User: What chemical problem does this site on a DUF3224 domain-containing protein, from Rhodospirillales, pose for an antibody Fv?

Target: MDDGTDGRATVRASGGFEVTLTPQATGEAGGGSGEGAKLGRMILDKRFQGDLEGTSEGEMLTAMAPVQGSAAYVAVERFSGTLHGRSGGFALVHRGVMDRGGQSLSITIVPDSGTGALTGIRGVMGISIAEGRHSYTLDYSLPDTPAP

Starting design: VH: QVQLQQSDAELVKPGASVKISCKASGYDFSKEFIHWVKQKPEQGLEWIGYIYPETDTTKYNEKFKGKATLTADKSSSTAYMQLNSLTSEDSAVYFCKMWDADYWGQGTTLTVSS VL: DIVMTQSQKFMSTSLGNRVSVTCKASQNIRKFLAWFQQKPGQSPKTLIYSADRRFSGVPDRFTGSGSGTDFTLTINNVQSEDLAEYFCQQSFSSPYTFGGGTKLEIK

Modelled complex:
């Protein structure tokens, strides 16, 4: 597994989330430059329901190409709450690329970012957005799963 | 056409139980959180809890633990709320709703009368 | 539990006026707040989510603002069909509590 689980058994968590993206002012011509990609910054806030219960907060950087449907973003966010009843937190890192509408997305738990009962957590998140609905899956492992 | 159709009004005696249904159509039932809300006439709304049919995960307002039990039947696309040990304080209109979309059931009026 | 307070239970106005309905949270809920409209005998209808984003099909005269603890629903150019009760609800932490409601009357 190249998701950082160290060969430990994974557990799947799933549910929904709400997200608010708040554009931020940039120190340079982030949204109005004449040529090339337009850069942007956003604050993200999420509320998770289901197997994750809690909130996250973070930041997103974007680059919007002049060709419709081509863009990229990176983000980091910090979750705090419970996962399958275990209290703690962890951070996520996002890399998203759109190429004329085709999408490639990677969301991974930042290594060693787990806290509390989630210390040592590793995993990957998938998200799906359909008709305004935001859902997630998190495939994760913890150190106390069976060791090889 | 997305629709949540709730069961008919109920008149019941104190101490009984009732099971209110919420039949969904027009979307993938398993992928939507179904929330339940209580409203007394001319009163505010109270959140009871939710069920996520994909995993049968439930969450309850602590006030309603032991009072309400939420279930879902994916084969019939129907969510249920059972209310136990009914008293006059349980008389209200009960709504089911999808969380992320603006679809509410029509409401089910429950009257508990001695 | 997070207490949501709508300090005015009743408000009265005239057609075409601007009114503001307020909602205060007992703790910081960031922008995890929604506004609902409920007409007599009907189910509630979502107007605003994420504190300031209009739900699909909601007229532009409804606007939401605020973050943290203090939130406002503003209705510009009030119309006769706006006769309703308005509720806020937080989605920051379960239980997802509602405000007590504000009934808008049109003179």
């Amino acid at each position: 597994m190249d998701d950082g689980t160290d060969g430990r058994a994974t557990v799947r968590a799933s549910g929904g989330f709400e997200v608010t993206l708040t554009p931020q002012a940039t120190g340079e011509a982030g949204g109005g430059s004449g040529e090339g990609a337009k850069l942007g910054r956003m604050i993200l806030d999420k509320r998770f329901q289901g197997d994750l219960e809690g909130t996250s907060e973070g930041e997103m950087l974007t680059a919007m190409a002049p060709v419709q449907g081509s863009a990229a973003y990176v983000a980091v966010e910090r979750f705090s709450g419970t996962l399958h009843g275990r209290s703690g937190g962890f951070a996520l890192v996002h890399r998203g690329v759109m190429d004329r509408g085709g999408q490639s997305l990677s969301i991974t738990i930042v290594p060693d970012s787990g806290t509390g009962a989630l210390t040592g957590i590793r995993g990957v998140m998938g998200i799906s957005i359909a008709e305004g609905r935001h859902s997630y899956t998190l495939d994760y492992s913890l150190p106390d799963t069976p060791a090889p | 056409q997305v629709q949540l159709q709730q069961s008919d009004a109920e008149l019941v005696k104190p101490g009984a139980s009732v099971k209110i249904s919420c039949k969904a159509s027009g979307y993938d039932f398993s992928k939507e959180f179904i929330h339940w809300v209580k409203q007394k006439p001319e009163q505010g709304l109270e959140w009871i809890g939710y069920i996520y049919p994909e995993t049968d995960t439930t969450k309850y307002n602590e006030k309603f633990k032991g009072k309400a039990t939420l279930t879902a039947d994916k084969s019939s696309s129907t969510a249920y709320m059972q209310l136990n040990s009914l008293t006059s304080e349980d008389s209200a209109v009960y709504f089911c709703k999808m969380w992320d979309a603006d679809y509410w059931g029509q409401g089910t009026t429950l009257t508990v009368s001695s | 539990d997070i207490v949501m307070t709508q300090s005015q239970k009743f408000m009265s106005t005239s057609l075409g006026n601007r009114v503001s309905v307020t909602c205060k949270a007992s703790q910081n809920i960031r922008k995890f707040l929604a506004w609902f409209q409920q007409k007599p005998g009907q189910s509630p209808k979502t107007l605003i989510y994420s504190a300031d984003r209009r739900f699909s099909g909601v007229p532009d005269r409804f606007t939401g603002s605020g973050s943290g603890t203090d939130f406002t629903l503003t209705i510009n150019n009030v119309q006769s069909e706006d006769l309703a009760e308005y509720f806020c609800q937080q989605s920051f932490s379960s239980p997802y509590t509602f405000g007590g409601g504000t009934k808008l009357e049109i003179k």

Expert: Its strands and loops mix acidic and basic side chains with exposed glycine backbone, so a binder must replace water with suitable polar partners while packing closely. All structures and binding effects here come from prediction, not experiment. Numbering is sequential along each chain. Each mutant is compared with the parent, the best design so far.

User: Light F32 lies against target D45, K46 and R47, and light S91's backbone hydrogen-bonds to R47. Do light F32->Y and S91->D reduce binding?

Expert: Yes, predicted binding falls sharply, leaving no reliable pose. The added hydroxyl or carboxylate may crowd the fit around R47.

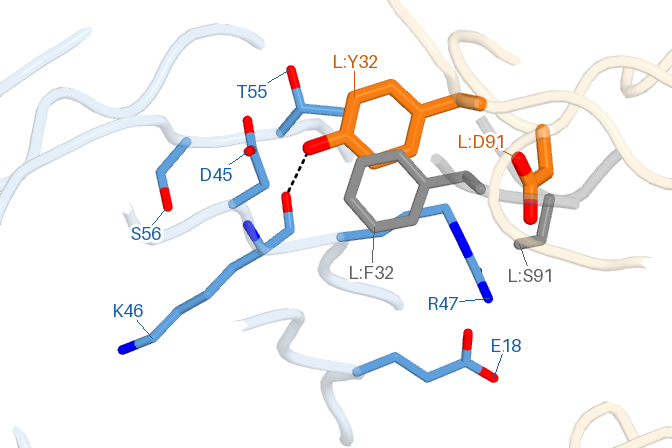
Light F32->Y and S91->D near target D45, K46 and R47, with old side chains gray, new ones orange and target residues blue. In every panel, a dashed line is a polar contact in that particular model; some don't hold up in repeat predictions, and the text doesn't count them.

User: Heavy Y50 touches target Q49 and hydrogen-bonds to G50 and E53, heavy Y52 touches G15, and light Y96 hydrogen-bonds to R47. Is the mutant with heavy Y50->K and Y52->F plus light F32->R and Y96->S a poorer binder?

Expert: Yes, far poorer in the prediction, with no dependable placement. Losing three aromatic rings probably removes much of the packing.

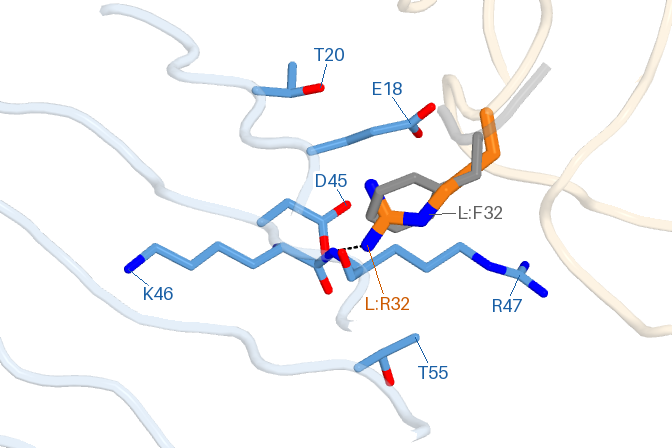
Light F32->R beside target D45, K46 and R47.

User: Light S50 hydrogen-bonds to target T20. Are light S50->I and Y96->D, the latter facing target R47, enhancing, neutral or detrimental?

Expert: Strongly detrimental, as modelled, and the pose is uncertain. Aspartate complements arginine's charge but may lack tyrosine's reach, while isoleucine offers no hydroxyl.

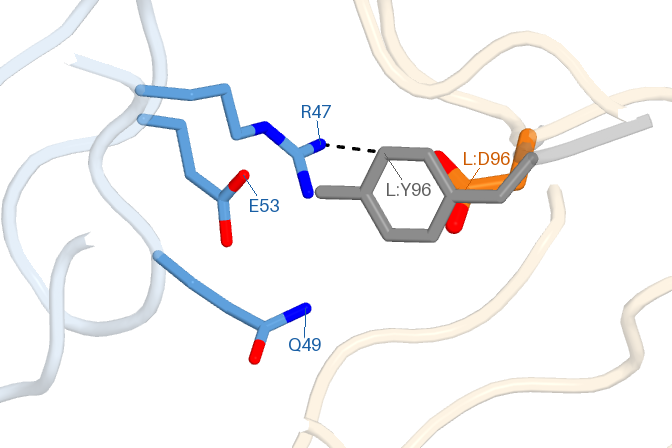
Light Y96->D near target R47, Q49 and E53.

User: Heavy E32 forms a salt bridge with target R133, and heavy T57 rests on G50. Do heavy E32->D and T57->H help or harm?

Expert: Neither, really: predicted binding is similar, so the parent stays. D32 touches R133 without the bridge, H57 hydrogen-bonds to target G50's backbone, and heavy Y27 and K31 gain R133 contacts. Gains may offset the loss.

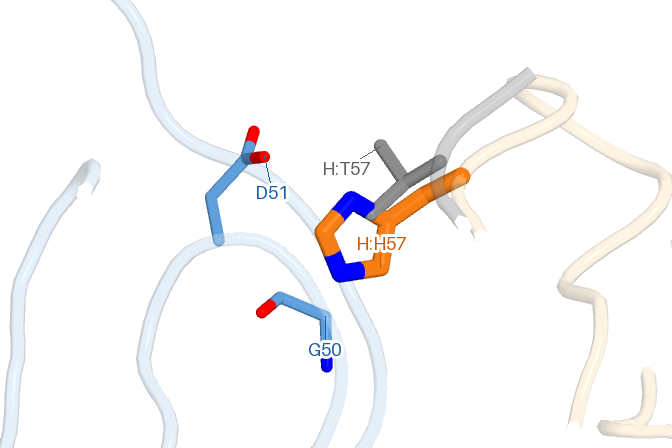
Heavy T57->H beside target G50 and D51.

User: Heavy F33 covers target G15, G16, Q49 and G50. Light R30 pairs with D45 and E57, light R53 hydrogen-bonds to L21's backbone, and light S94 grazes R47. Does binding survive heavy F33->Y with light R30->K, R53->K and S94->T?

Expert: No, it is predicted to weaken greatly, with no trustworthy pose. Even conservative swaps alter geometry: lysine may not span two acids as arginine does.

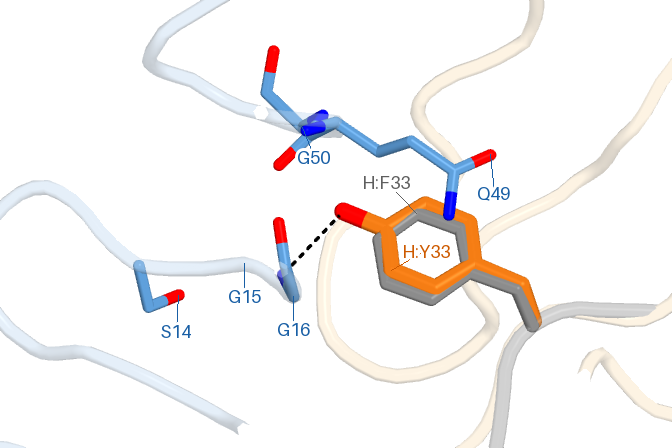
Heavy F33->Y near target G15, G16, Q49 and G50.

User: Heavy D100 sits near the like-charged target E18, and heavy Y50 hydrogen-bonds to G50 and E53. Do heavy Y50->M and D100->S make the binder stick better?

Expert: No, computed binding is much worse and the pose unresolved. Methionine cannot replace those hydrogen bonds, which may outweigh any relief of repulsion.

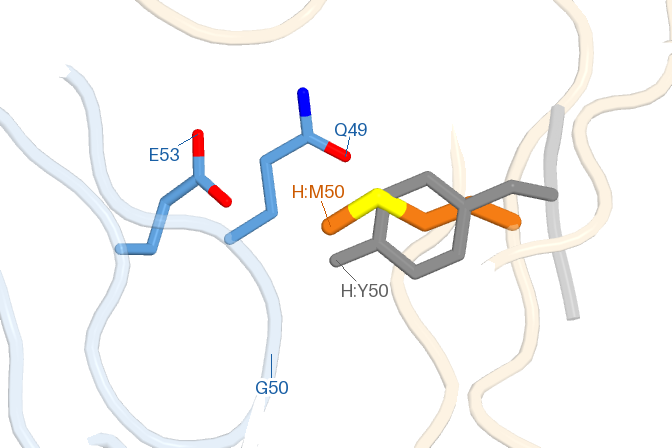
Heavy Y50->M near target Q49, G50 and E53.

User: Do heavy E32->L and D100->S with light R30->L and F32->L, facing target R133, E18 and the D45 patch, reduce binding?

Expert: Yes, severely in the prediction, and no convincing complex forms. Leucines cannot make the salt bridges to target R133, D45 and E57, a plausible cost.

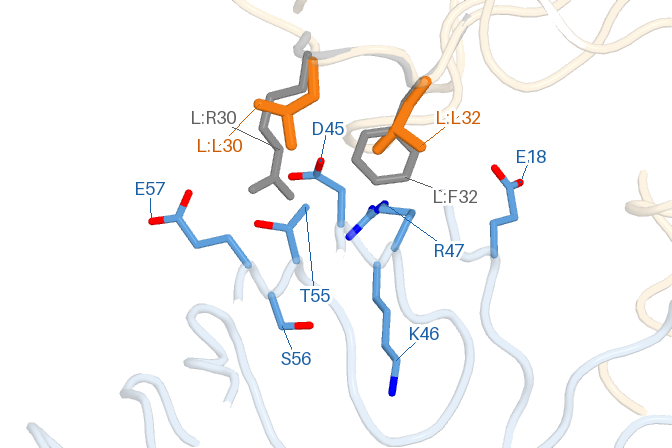
Light F32->L and R30->L, laid onto the parent's pose, near target D45, R47 and E57.

User: Light F92 rests against target T55. Is the mutant with light F92->Y, F32->W and Y96->H, around target R47, plus heavy T57->R, beside G50, a poorer binder?

Expert: Yes, it is expected to be much poorer, with no settled pose. Aromatic rings may not be interchangeable here: tryptophan is bulkier than phenylalanine, and histidine shorter than tyrosine.

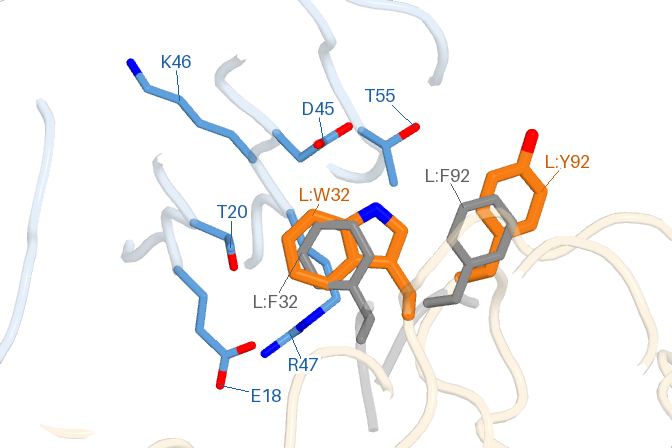
Light F32->W and F92->Y near target D45, R47 and T55.

User: Heavy H35 hydrogen-bonds to target Q49. How would you classify heavy H35->S and D100->L with light R53->F and F92->L, the last three facing target E18, L21 and T55?

Expert: Highly detrimental by prediction, without a credible pose. Hydrophobic replacements may leave polar target groups unpartnered, though no single swap can be blamed.

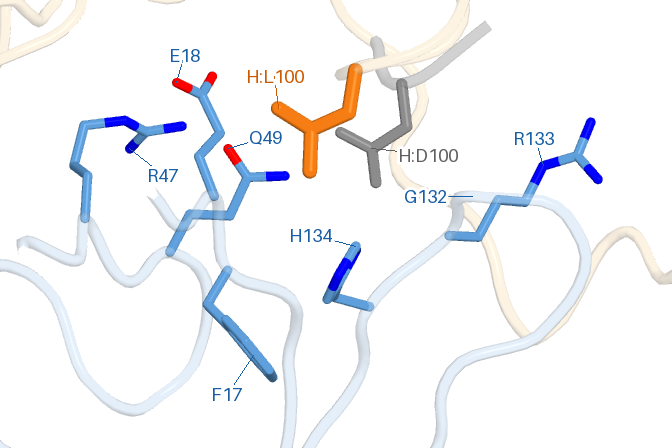
Heavy D100->L near target E18 and R133.

User: Do heavy D100->Q, near target E18, and light F32->I, against D45, K46 and R47, help or harm?

Expert: They harm predicted binding greatly, and placement is unreliable. Branched isoleucine may fit poorly where a flat ring lies. Removing D100's charge again brings no rescue.

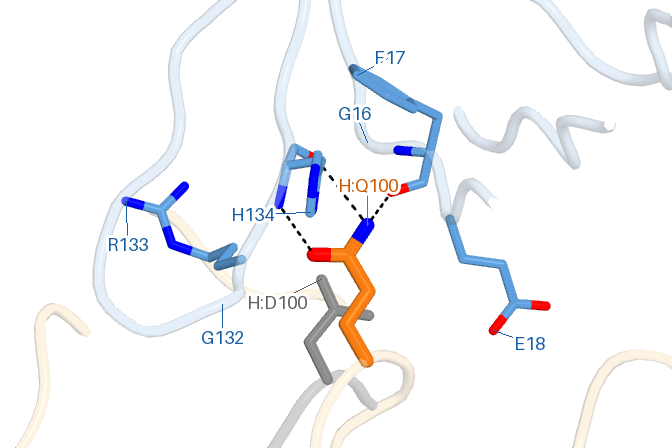
Heavy D100->Q near target E18 and R133.

User: Heavy T55 brushes target S14. Does binding survive heavy T55->S and E32->D with light R53->K and F92->Y, the last three contacting target R133, L21 and T55?

Expert: Yes, and it is predicted to improve, making this the parent. Y92 still meets target T55, D32 and S55 only skim R133 and D51, and K53 has no stable partner. Heavy Y27 and T57 gain hydrogen bonds to target R133 and D51, while light S50 and Y96 lose theirs. These trades do not clearly explain the gain.

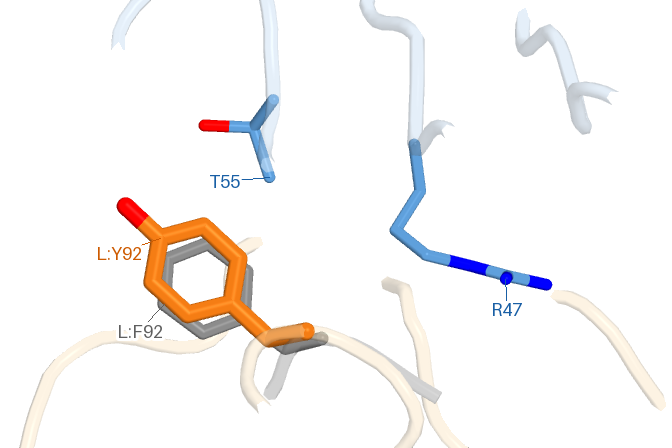
Light F92->Y beside target R47 and T55.

User: Heavy F33 covers target G15, G16, Q49 and G50, while light D52 has no lasting contact. Do heavy F33->D and light D52->T make it stick better?

Expert: Yes, modelled binding improves, and both swaps join the parent. D33 hydrogen-bonds to target Q49 through its own backbone and to G50's backbone, despite nearby E53. Heavy D32 gains a salt bridge to R133, while heavy Y27 and H35 lose contacts. A small polar group may suit this loop, though T52, still without a partner, could contribute indirectly.

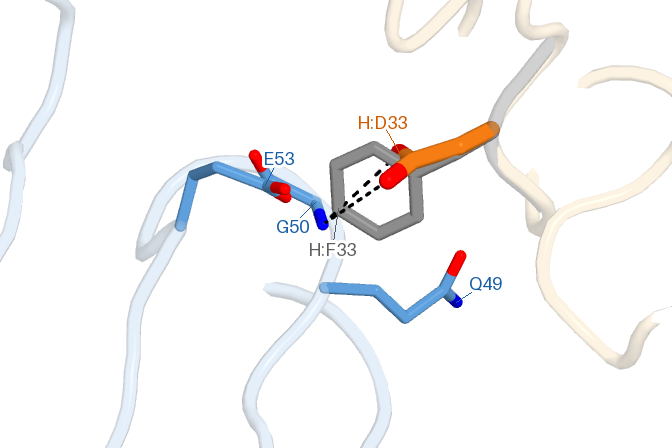
Heavy F33->D near target Q49, G50 and E53, with the old binder laid onto the new pose.

User: Now heavy Y52 hydrogen-bonds to target S14 and packs along G15, G50 and D51, and heavy S55 hydrogen-bonds to D51. Light R30 bridges D45 and E57, and light S50 grazes T20. Do heavy Y52->Q and S55->L with light R30->P and S50->P reduce binding?

Expert: Yes, predicted binding drops steeply and the pose moves. Q52 loses steady contact, while L55, P30 and P50 merely pack against target S14, D45 and T20. Lost salt bridges and hydrogen bonds probably matter.

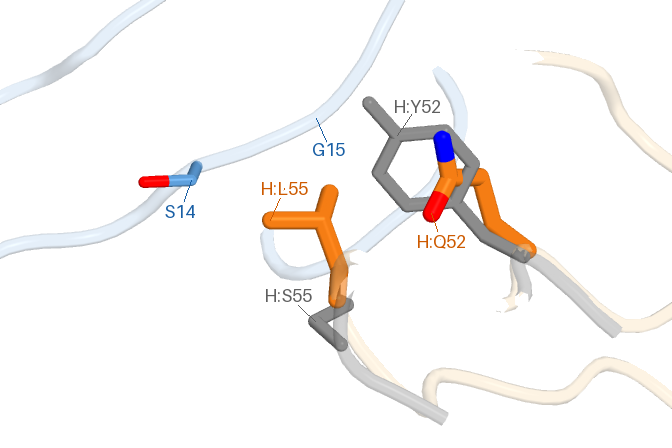
Heavy Y52->Q and S55->L near target S14 and G15, with the old binder laid onto the new pose.

User: Light Y96 now hydrogen-bonds to target R47 and E53, and light framework Y49 skims E18. Is the mutant with light Y96->H, Y49->R and R30->K, at the D45 and E57 pair, plus heavy S55->L, at D51, a poorer binder?

Expert: Yes, far poorer as computed, with a shifted pose. R49 and L55 touch target E18 and H84, but H96 disengages and K30 bridges only D45. Losing residues that each hold two partners is a likely cause.

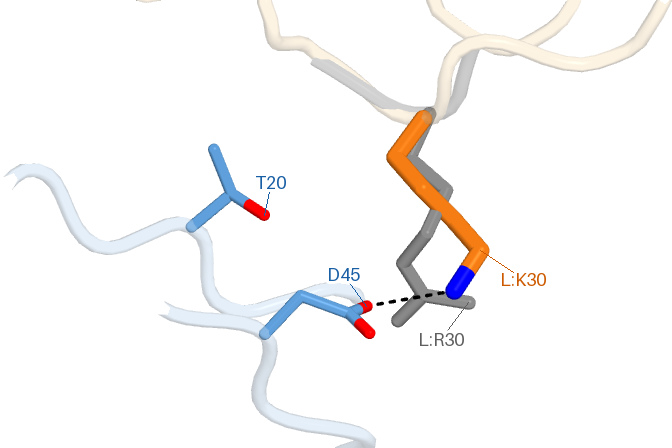
Light R30->K near target T20 and D45, with the old binder laid onto the new pose.

User: Heavy D32, D33 and S55 engage target R133, the Q49–G50 stretch and D51, and light K53 now hydrogen-bonds to V19's backbone and T20. Are heavy D32->E, D33->F and S55->T with light K53->R enhancing, neutral or detrimental?

Expert: Strongly detrimental, in the prediction. These swaps restore starting residues, and the pose shifts. E32 keeps the bridge, but F33 only packs, T55 and R53 make glancing contacts, and heavy Y52 loses target S14. The shorter side chains probably allow a better hydrogen-bond network.

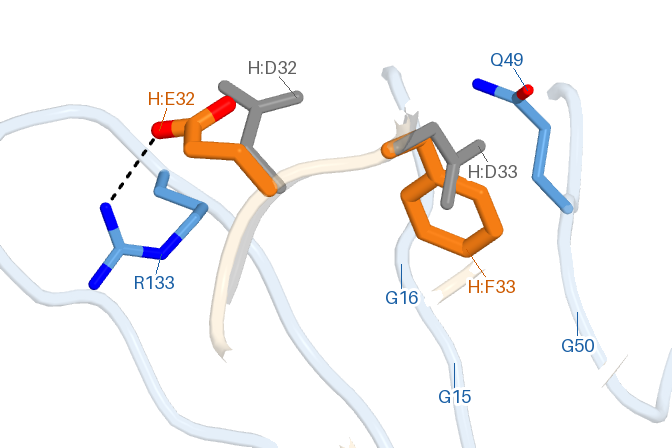
Heavy D33->F and D32->E near target Q49, G50 and R133, with the old binder laid onto the new pose.

User: Which design is best overall?

Expert: The one carrying heavy E32->D, F33->D and T55->S with light D52->T, R53->K and F92->Y. It is predicted to bind far better than the start, with a confident interface.

Final design: VH: QVQLQQSDAELVKPGASVKISCKASGYDFSKDDIHWVKQKPEQGLEWIGYIYPESDTTKYNEKFKGKATLTADKSSSTAYMQLNSLTSEDSAVYFCKMWDADYWGQGTTLTVSS VL: DIVMTQSQKFMSTSLGNRVSVTCKASQNIRKFLAWFQQKPGQSPKTLIYSATKRFSGVPDRFTGSGSGTDFTLTINNVQSEDLAEYFCQQSYSSPYTFGGGTKLEIK

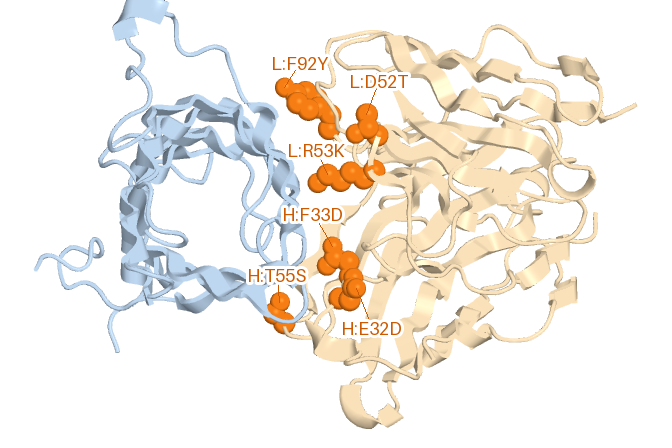
The final complex, target pale blue and binder pale orange, with side chains that differ from the start as orange spheres.

User: What does this target want from a binder?

Expert: The predictions favor aromatic packing supported by well-placed polar groups. On the light chain, keep F32 and Y96 around target R47, R30 spanning D45 and E57, and K53 reaching V19 and T20. On the heavy chain, keep Y50, Y52 and W99 around the target's R47–E53 stretch, with small polar D33, S55 and T57 hydrogen-bonding to Q49, G50 and D51. Acidic heavy D32 and D100 both pair with target R133 in the final model, so D100's closeness to E18 is insufficient reason to remove it.

The predictions discourage trading these polar partners for hydrophobic ones, or replacing light R30, F32 or Y96 even with similar residues. Every mutant combines swaps, so each position's individual importance remains an inference.